Designing a minibinder against the toxin RelE

The target is the addiction module toxin RelE from Candidatus Diapherotrites archaeon CG08_land_8_20_14_0_20_30_16.

Target sequence: MSTYNVILADRAREELKKTPSNLQLLFLKHIKKLEDHVPGKHLGHSKYFIEKVTDSTRIACELENDTIKVIHCFKTHKEYEDWYRSL

Starting binder: NEEEDNEEITFTAVSKVLDKVAEEMNEKFSGYSKELRELITERALDLARMRALDMQNKGVPRRIIKKRLRKMAIETFYEARDEILKERNQ

All structures and binding effects here are computed; none are measured.

Does E8->H/S15->T leave binding intact? Prediction: no, it impairs binding severely. The binder's loop residue E8 only grazes target L8, while S15, in its second helix, hydrogen-bonds to target E35. The variant has no reliable pose. Threonine's extra methyl might disturb that bond, but either change could be responsible.

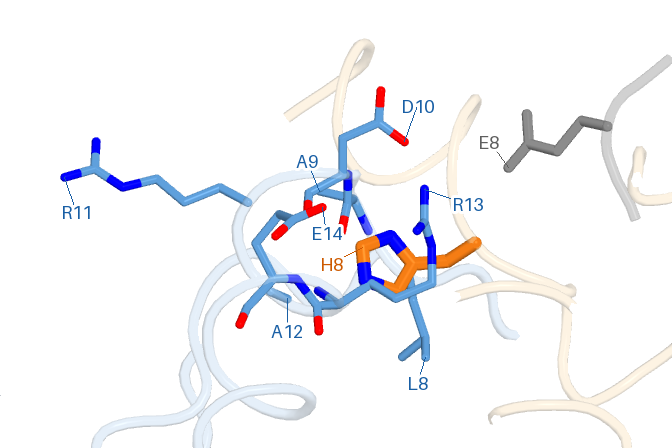
E8->H laid onto the earlier pose near target L8 and R13, with the old side chain gray, the new one orange and target residues blue. Only one of the repeated predictions is pictured each time, with dashes for its possible hydrogen bonds; only those that persist from model to model count as bonds in the text.

Is Q56->R likely to strengthen binding? Prediction: no, it probably weakens it greatly. Q56, in the binder's third helix, rests against target R13. Arginine would put one positive charge beside another, which may be costly in this setting, though no trustworthy pose emerges to check.

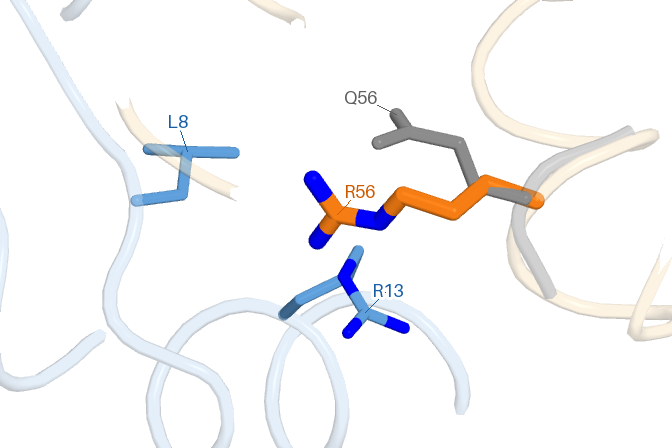
Q56->R laid onto the earlier pose, with target L8 and R13.

Would the E8->D/T10->V variant bind less well than the running best? Prediction: yes, far less well. The binder's loop residue T10 hydrogen-bonds to N5 and touches I7 on a target strand. Valine keeps the shape without the hydroxyl, a possible cost, but the placement is uncertain and the shortening of binder E8 could also matter.

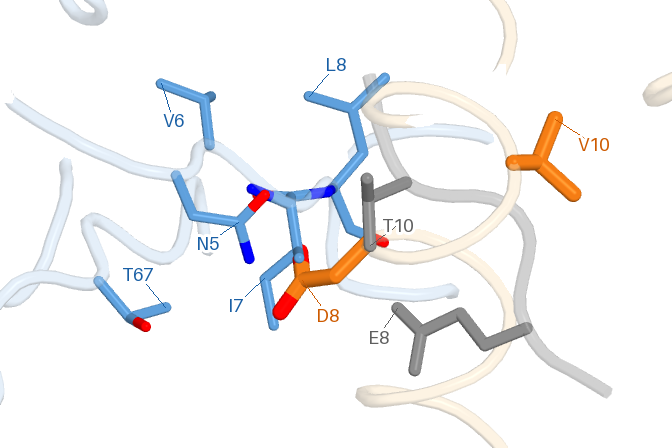
T10->V and E8->D laid onto the earlier pose, with target N5, V6, I7 and L8.

Does N57->D help or harm binding? Prediction: it harms. Both side chains lie against target K17 from the binder's third helix, but the new aspartate forms no salt bridge. Binder D54 pairs with that lysine instead, and binder L53 loses contact with target L28. The added charge seems to go unrewarded here.

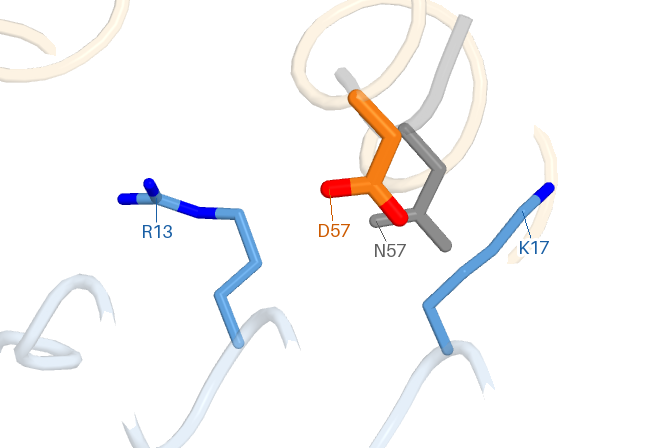
N57->D with target R13 and K17.

Does V14->I hurt or help? Prediction: it hurts badly. Neither side chain, in the binder's second helix, steadily touches the target. Despite some new contacts elsewhere, binder T12 loses its hydrogen bond to target E35, and binder D46 its salt bridge to target K29. The extra bulk may act indirectly, by nudging the binder's helices.

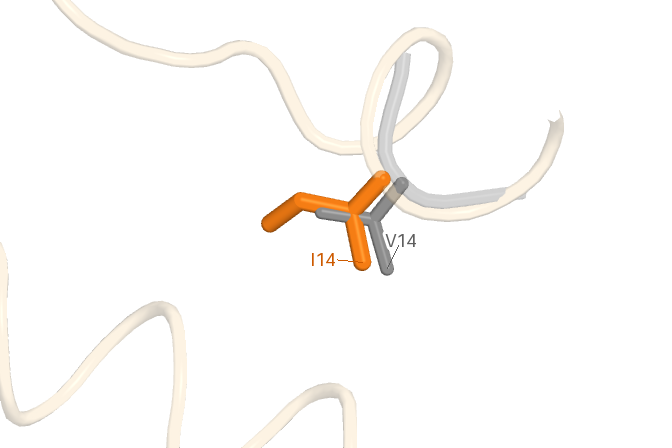
V14->I, with no target residue close enough to draw.

Does D46->Q/Q56->R weaken binding? Prediction: no, it strengthens it. In the binder's third helix, Q46 gives up aspartate's salt bridge to target K29 and keeps the contact with target L25. Its longer, neutral side chain hydrogen-bonds to target Q24 and S21, including the S21 backbone. Binder R56 lies against target R13 despite their like charges, and binder D19 gains a salt bridge to target K32.

Since Q56->R alone fares poorly, the glutamine probably makes the difference, although it is not tested by itself. Both changes carry forward into the running best.

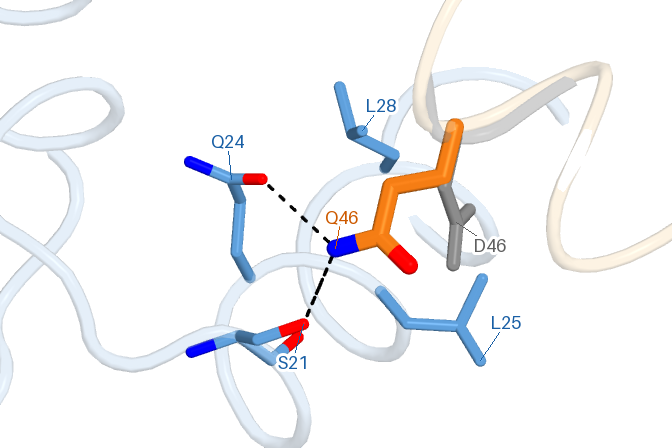
D46->Q with target S21, Q24, L25 and L28, the old binder laid onto the new pose.

Does R88->L leave binding intact? Prediction: no, it impairs it sharply. R88, in the binder's fourth helix, has no lasting contact with the target, yet the variant cannot be placed with confidence. The contacts do not explain this.

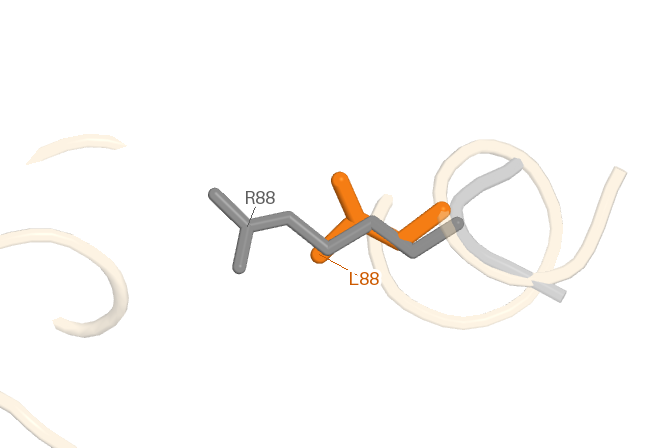
R88->L laid onto the earlier pose, with no target residue close enough to draw.

Is F11->L/L53->F likely to strengthen binding? Prediction: no, it probably weakens it a great deal. F11, in the binder's second helix, nestles among target V6, L8, I31, K32 and E35, while L53 in the third meets target L8 and R13. Shrinking one and enlarging the other may spoil the fit around target L8, but no dependable pose results and the effects are entangled.

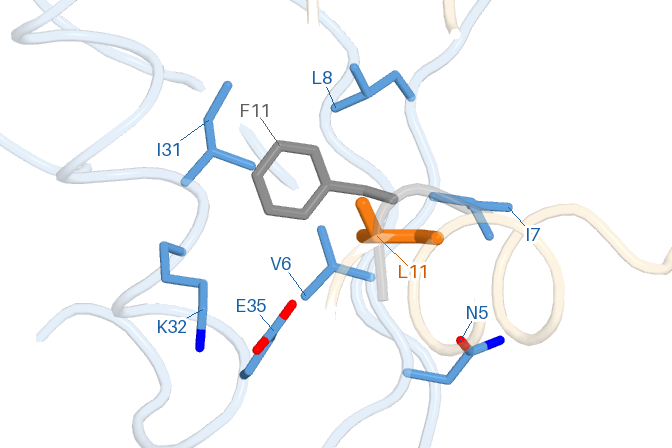
F11->L laid onto the earlier pose, with target V6, L8, I31, K32 and E35.

Would N57->D, now made alongside binder Q46 and R56, bind less well than the running best? Prediction: no, it would bind better. In this design binder N57 hydrogen-bonds to target R13, and aspartate turns that into salt bridges with both R13 and K17. Binder R49 loses contact with target L28. The change that set back the starting design now finds charged partners, which suggests its value depends on how its neighbors position it. D57 joins the running best.

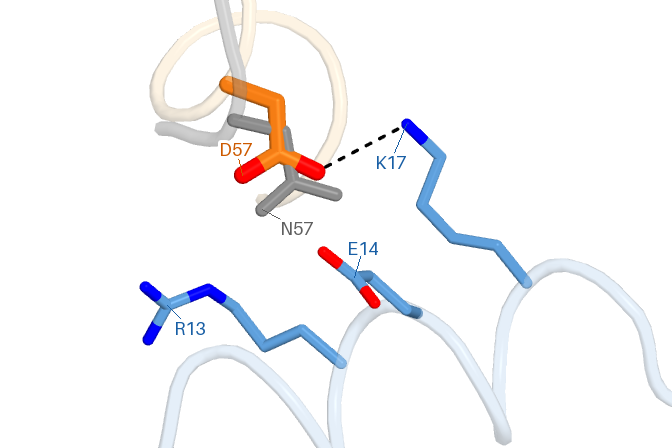
N57->D with target R13, E14 and K17.

Does F11->L on its own help or harm? Prediction: it harms, severely, and leaves no credible pose. Binder F11 hydrogen-bonds to target V6 backbone to backbone, which leucine could also do. The likelier problem is that a smaller side chain underfills the space beside target V6, L8 and I31.

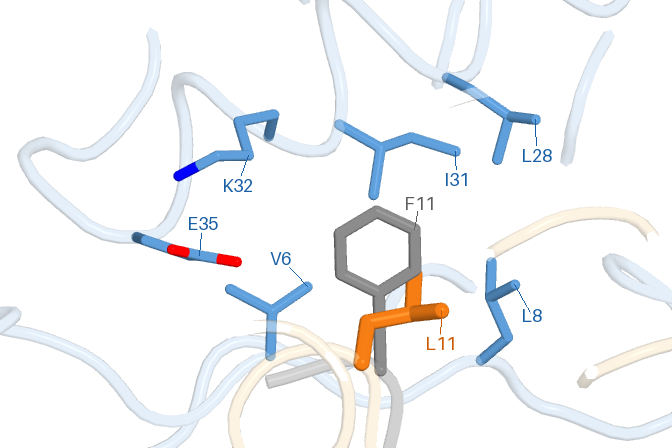
F11->L with target V6, L8, L28, I31, K32 and E35.

Does Q46->L hurt or help? Prediction: it hurts. Leucine at binder position 46 still touches target S21, Q24 and L25, but it cannot make glutamine's hydrogen bonds and no longer reaches target L28. Those bonds appear to be worth more than a greasier contact.

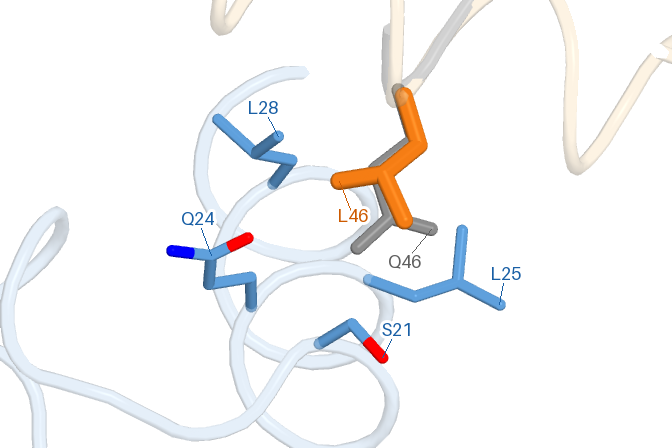
Q46->L with target S21, Q24, L25 and L28.

Does E8->P/K86->A weaken binding? Prediction: yes, it does. In the running best, binder E8 forms a salt bridge with target R13. Proline loses it, and binder R56 also loses a salt bridge to target D10. Position 86, in the binder's fourth helix, stays clear of the target either way. Proline may constrain the loop awkwardly, but neither change is isolated.

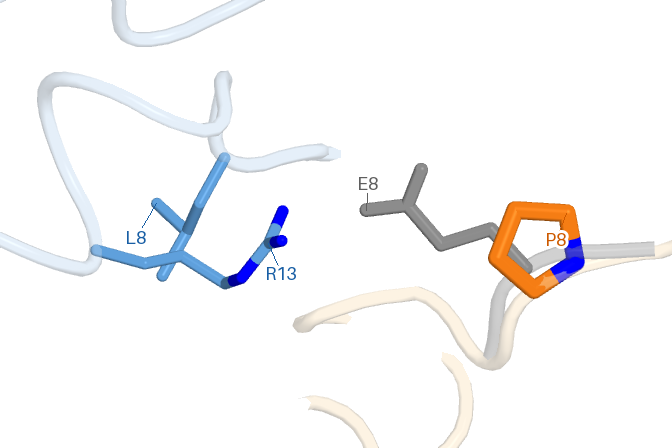
E8->P with target L8 and R13.

Does T12->N leave binding intact? Prediction: no, it impairs it heavily. T12, in the binder's second helix, hydrogen-bonds to target E35 and to the backbone of target V6. Asparagine reaches the backbones of target Y4 and V6, but the E35 bond and the backbone-to-backbone link with V6 disappear, as does binder T10's bond to target N5. Threonine's compact shape seems to hold this network in register.

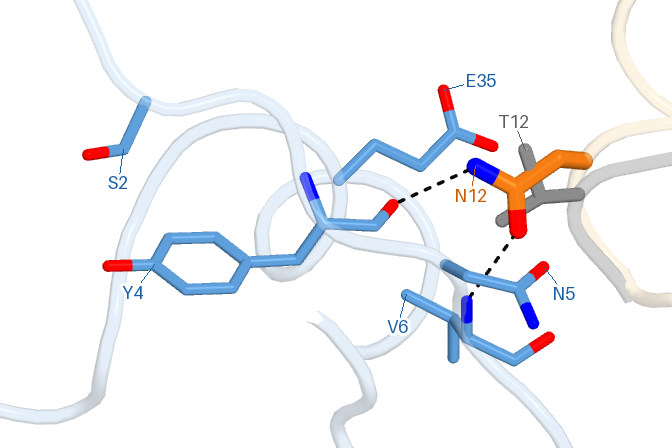
T12->N with target Y4, N5, V6 and E35.

Is I9->F/R56->P likely to strengthen binding? Prediction: no, it probably weakens it. The binder's loop position 9 makes no steady target contact with either side chain. Proline at 56 gives up arginine's salt bridge to target D10 and its contact with target R13, and may distort the helix. The pose shifts, and binder D19 parts from target K32. The proline is the more obvious suspect, though both changes could contribute.

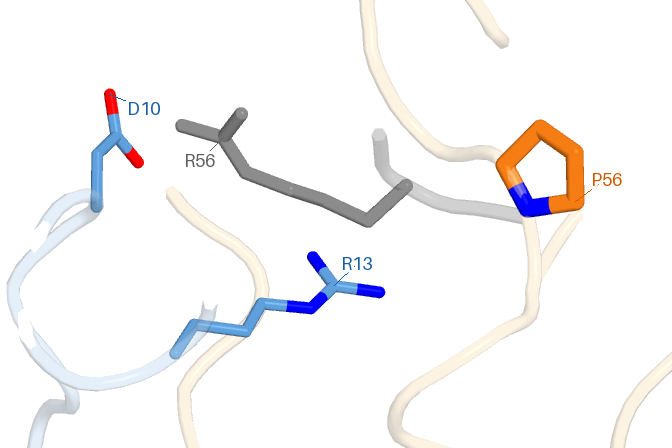
R56->P with target D10 and R13.

Would the T12->H variant bind less well than the running best? Prediction: yes, much less well, with no convincing pose. A bulky ring probably cannot reproduce the bonds from binder T12 to target V6 and E35. As with asparagine, being polar does not seem to be enough.

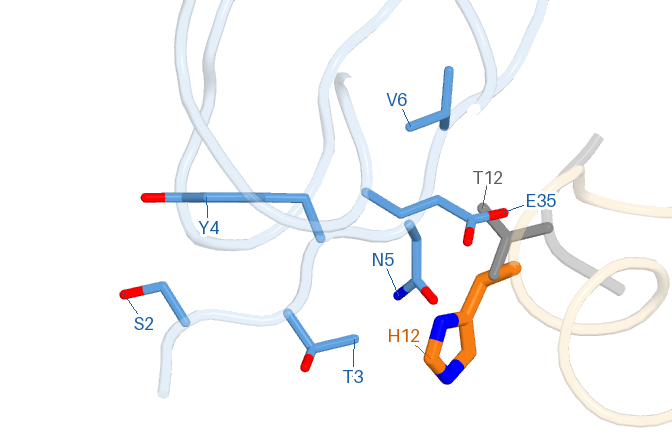
T12->H with target Y4, N5, V6 and E35.

Does E8->I help or harm? Prediction: neither, really. Isoleucine drops the binder loop's salt bridge to target R13 and makes no steady contact in its place. That bridge therefore looks dispensable, and its loss alone is unlikely to explain the E8->P/K86->A result. The running best keeps E8.

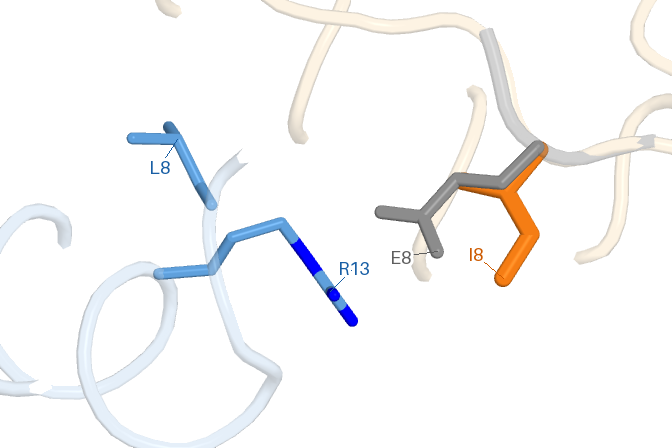
E8->I with target L8 and R13.

Does E8->Q/M50->R hurt or help? Prediction: it hurts greatly, and the binder's placement becomes uncertain. M50, in its third helix, lies among target L16, K17, Q24 and L28. Arginine would bring charge against those leucines and close to the lysine. Since binder position 8 tolerates losing its charge, M50->R is the likelier cause.

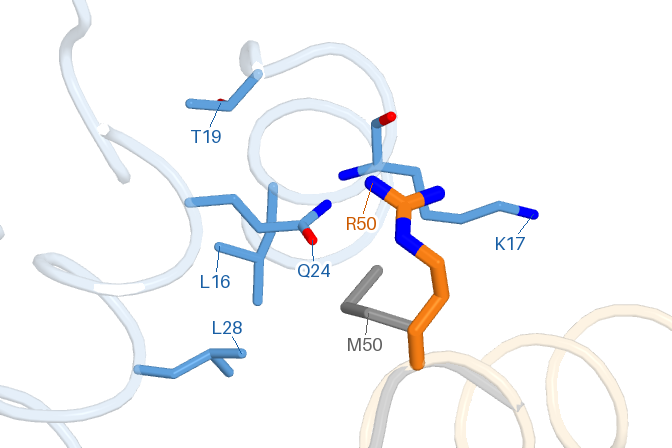
M50->R laid onto the earlier pose, with target L16, K17, Q24 and L28.

Does M50->E weaken binding? Prediction: yes, drastically. Glutamate might in principle pair with target K17, yet no reliable pose is found. With variants of both charges faring poorly, binder position 50 seems to need a nonpolar side chain to cover target L16 and L28.

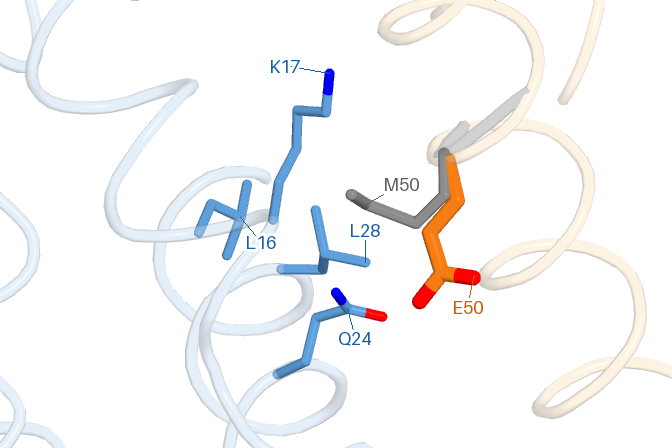
M50->E laid onto the earlier pose, with target L16, K17, Q24 and L28.

Does F11->Y leave binding intact? Prediction: no, it impairs it severely. Tyrosine adds only a hydroxyl to the binder's ring, but the model can no longer settle on a pose. The surface around target V6, L8 and I31 may offer that group neither room nor a partner. Together with the leucine result, this suggests a close fit for phenylalanine.

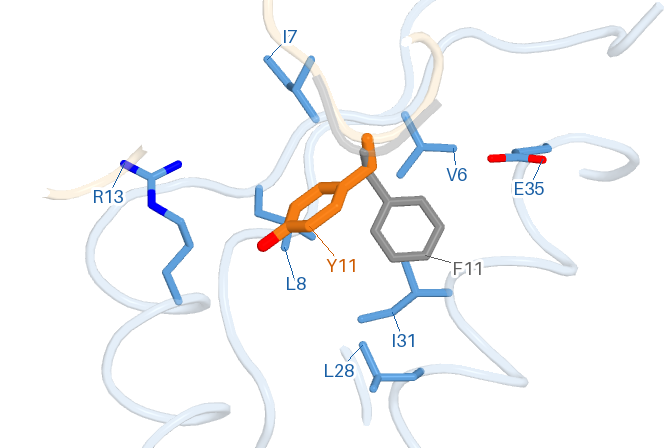
F11->Y laid onto the earlier pose, with target V6, L8, L28, I31 and E35.

The best design overall carries D46->Q/Q56->R/N57->D. It is predicted to bind better than the start, and its modelled interface is confident.

Final binder: NEEEDNEEITFTAVSKVLDKVAEEMNEKFSGYSKELRELITERALQLARMRALDMRDKGVPRRIIKKRLRKMAIETFYEARDEILKERNQ

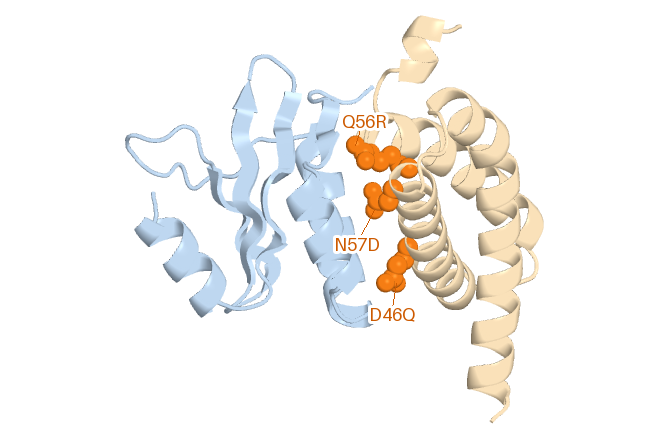
The final complex, with the target pale blue, the binder pale orange and the side chains that differ from the start as orange spheres.

The predictions favor a binder that grips the target's strand and its neighboring helices together. At the strand, they favor phenylalanine at binder position 11, against target V6, L8 and I31, and threonine at 12, bonding to target V6 and E35. Binder T10 and S15 add hydrogen bonds to target N5 and E35, though neither is tested alone.

Along the binder's third helix, they favor a hydrogen-bonding glutamine at 46 for target S21 and Q24, and a nonpolar methionine at 50 over target L16 and L28, with binder L53 nearby. Aspartate at 57 suits target R13 and K17, but only in the design that already has Q46 and R56, and that arginine pairs with target D10. Binder D19 and E42 supply further salt bridges to target K32 and K29, while the one from binder E8 appears optional.

The predictions argue against resizing binder residues 11 and 12, putting charge at 50 or removing the polar group at 46, and more tentatively against proline at 8 or 56. They also warn against treating positions away from the target as free, since changes at binder V14 and R88 each carry a large predicted cost.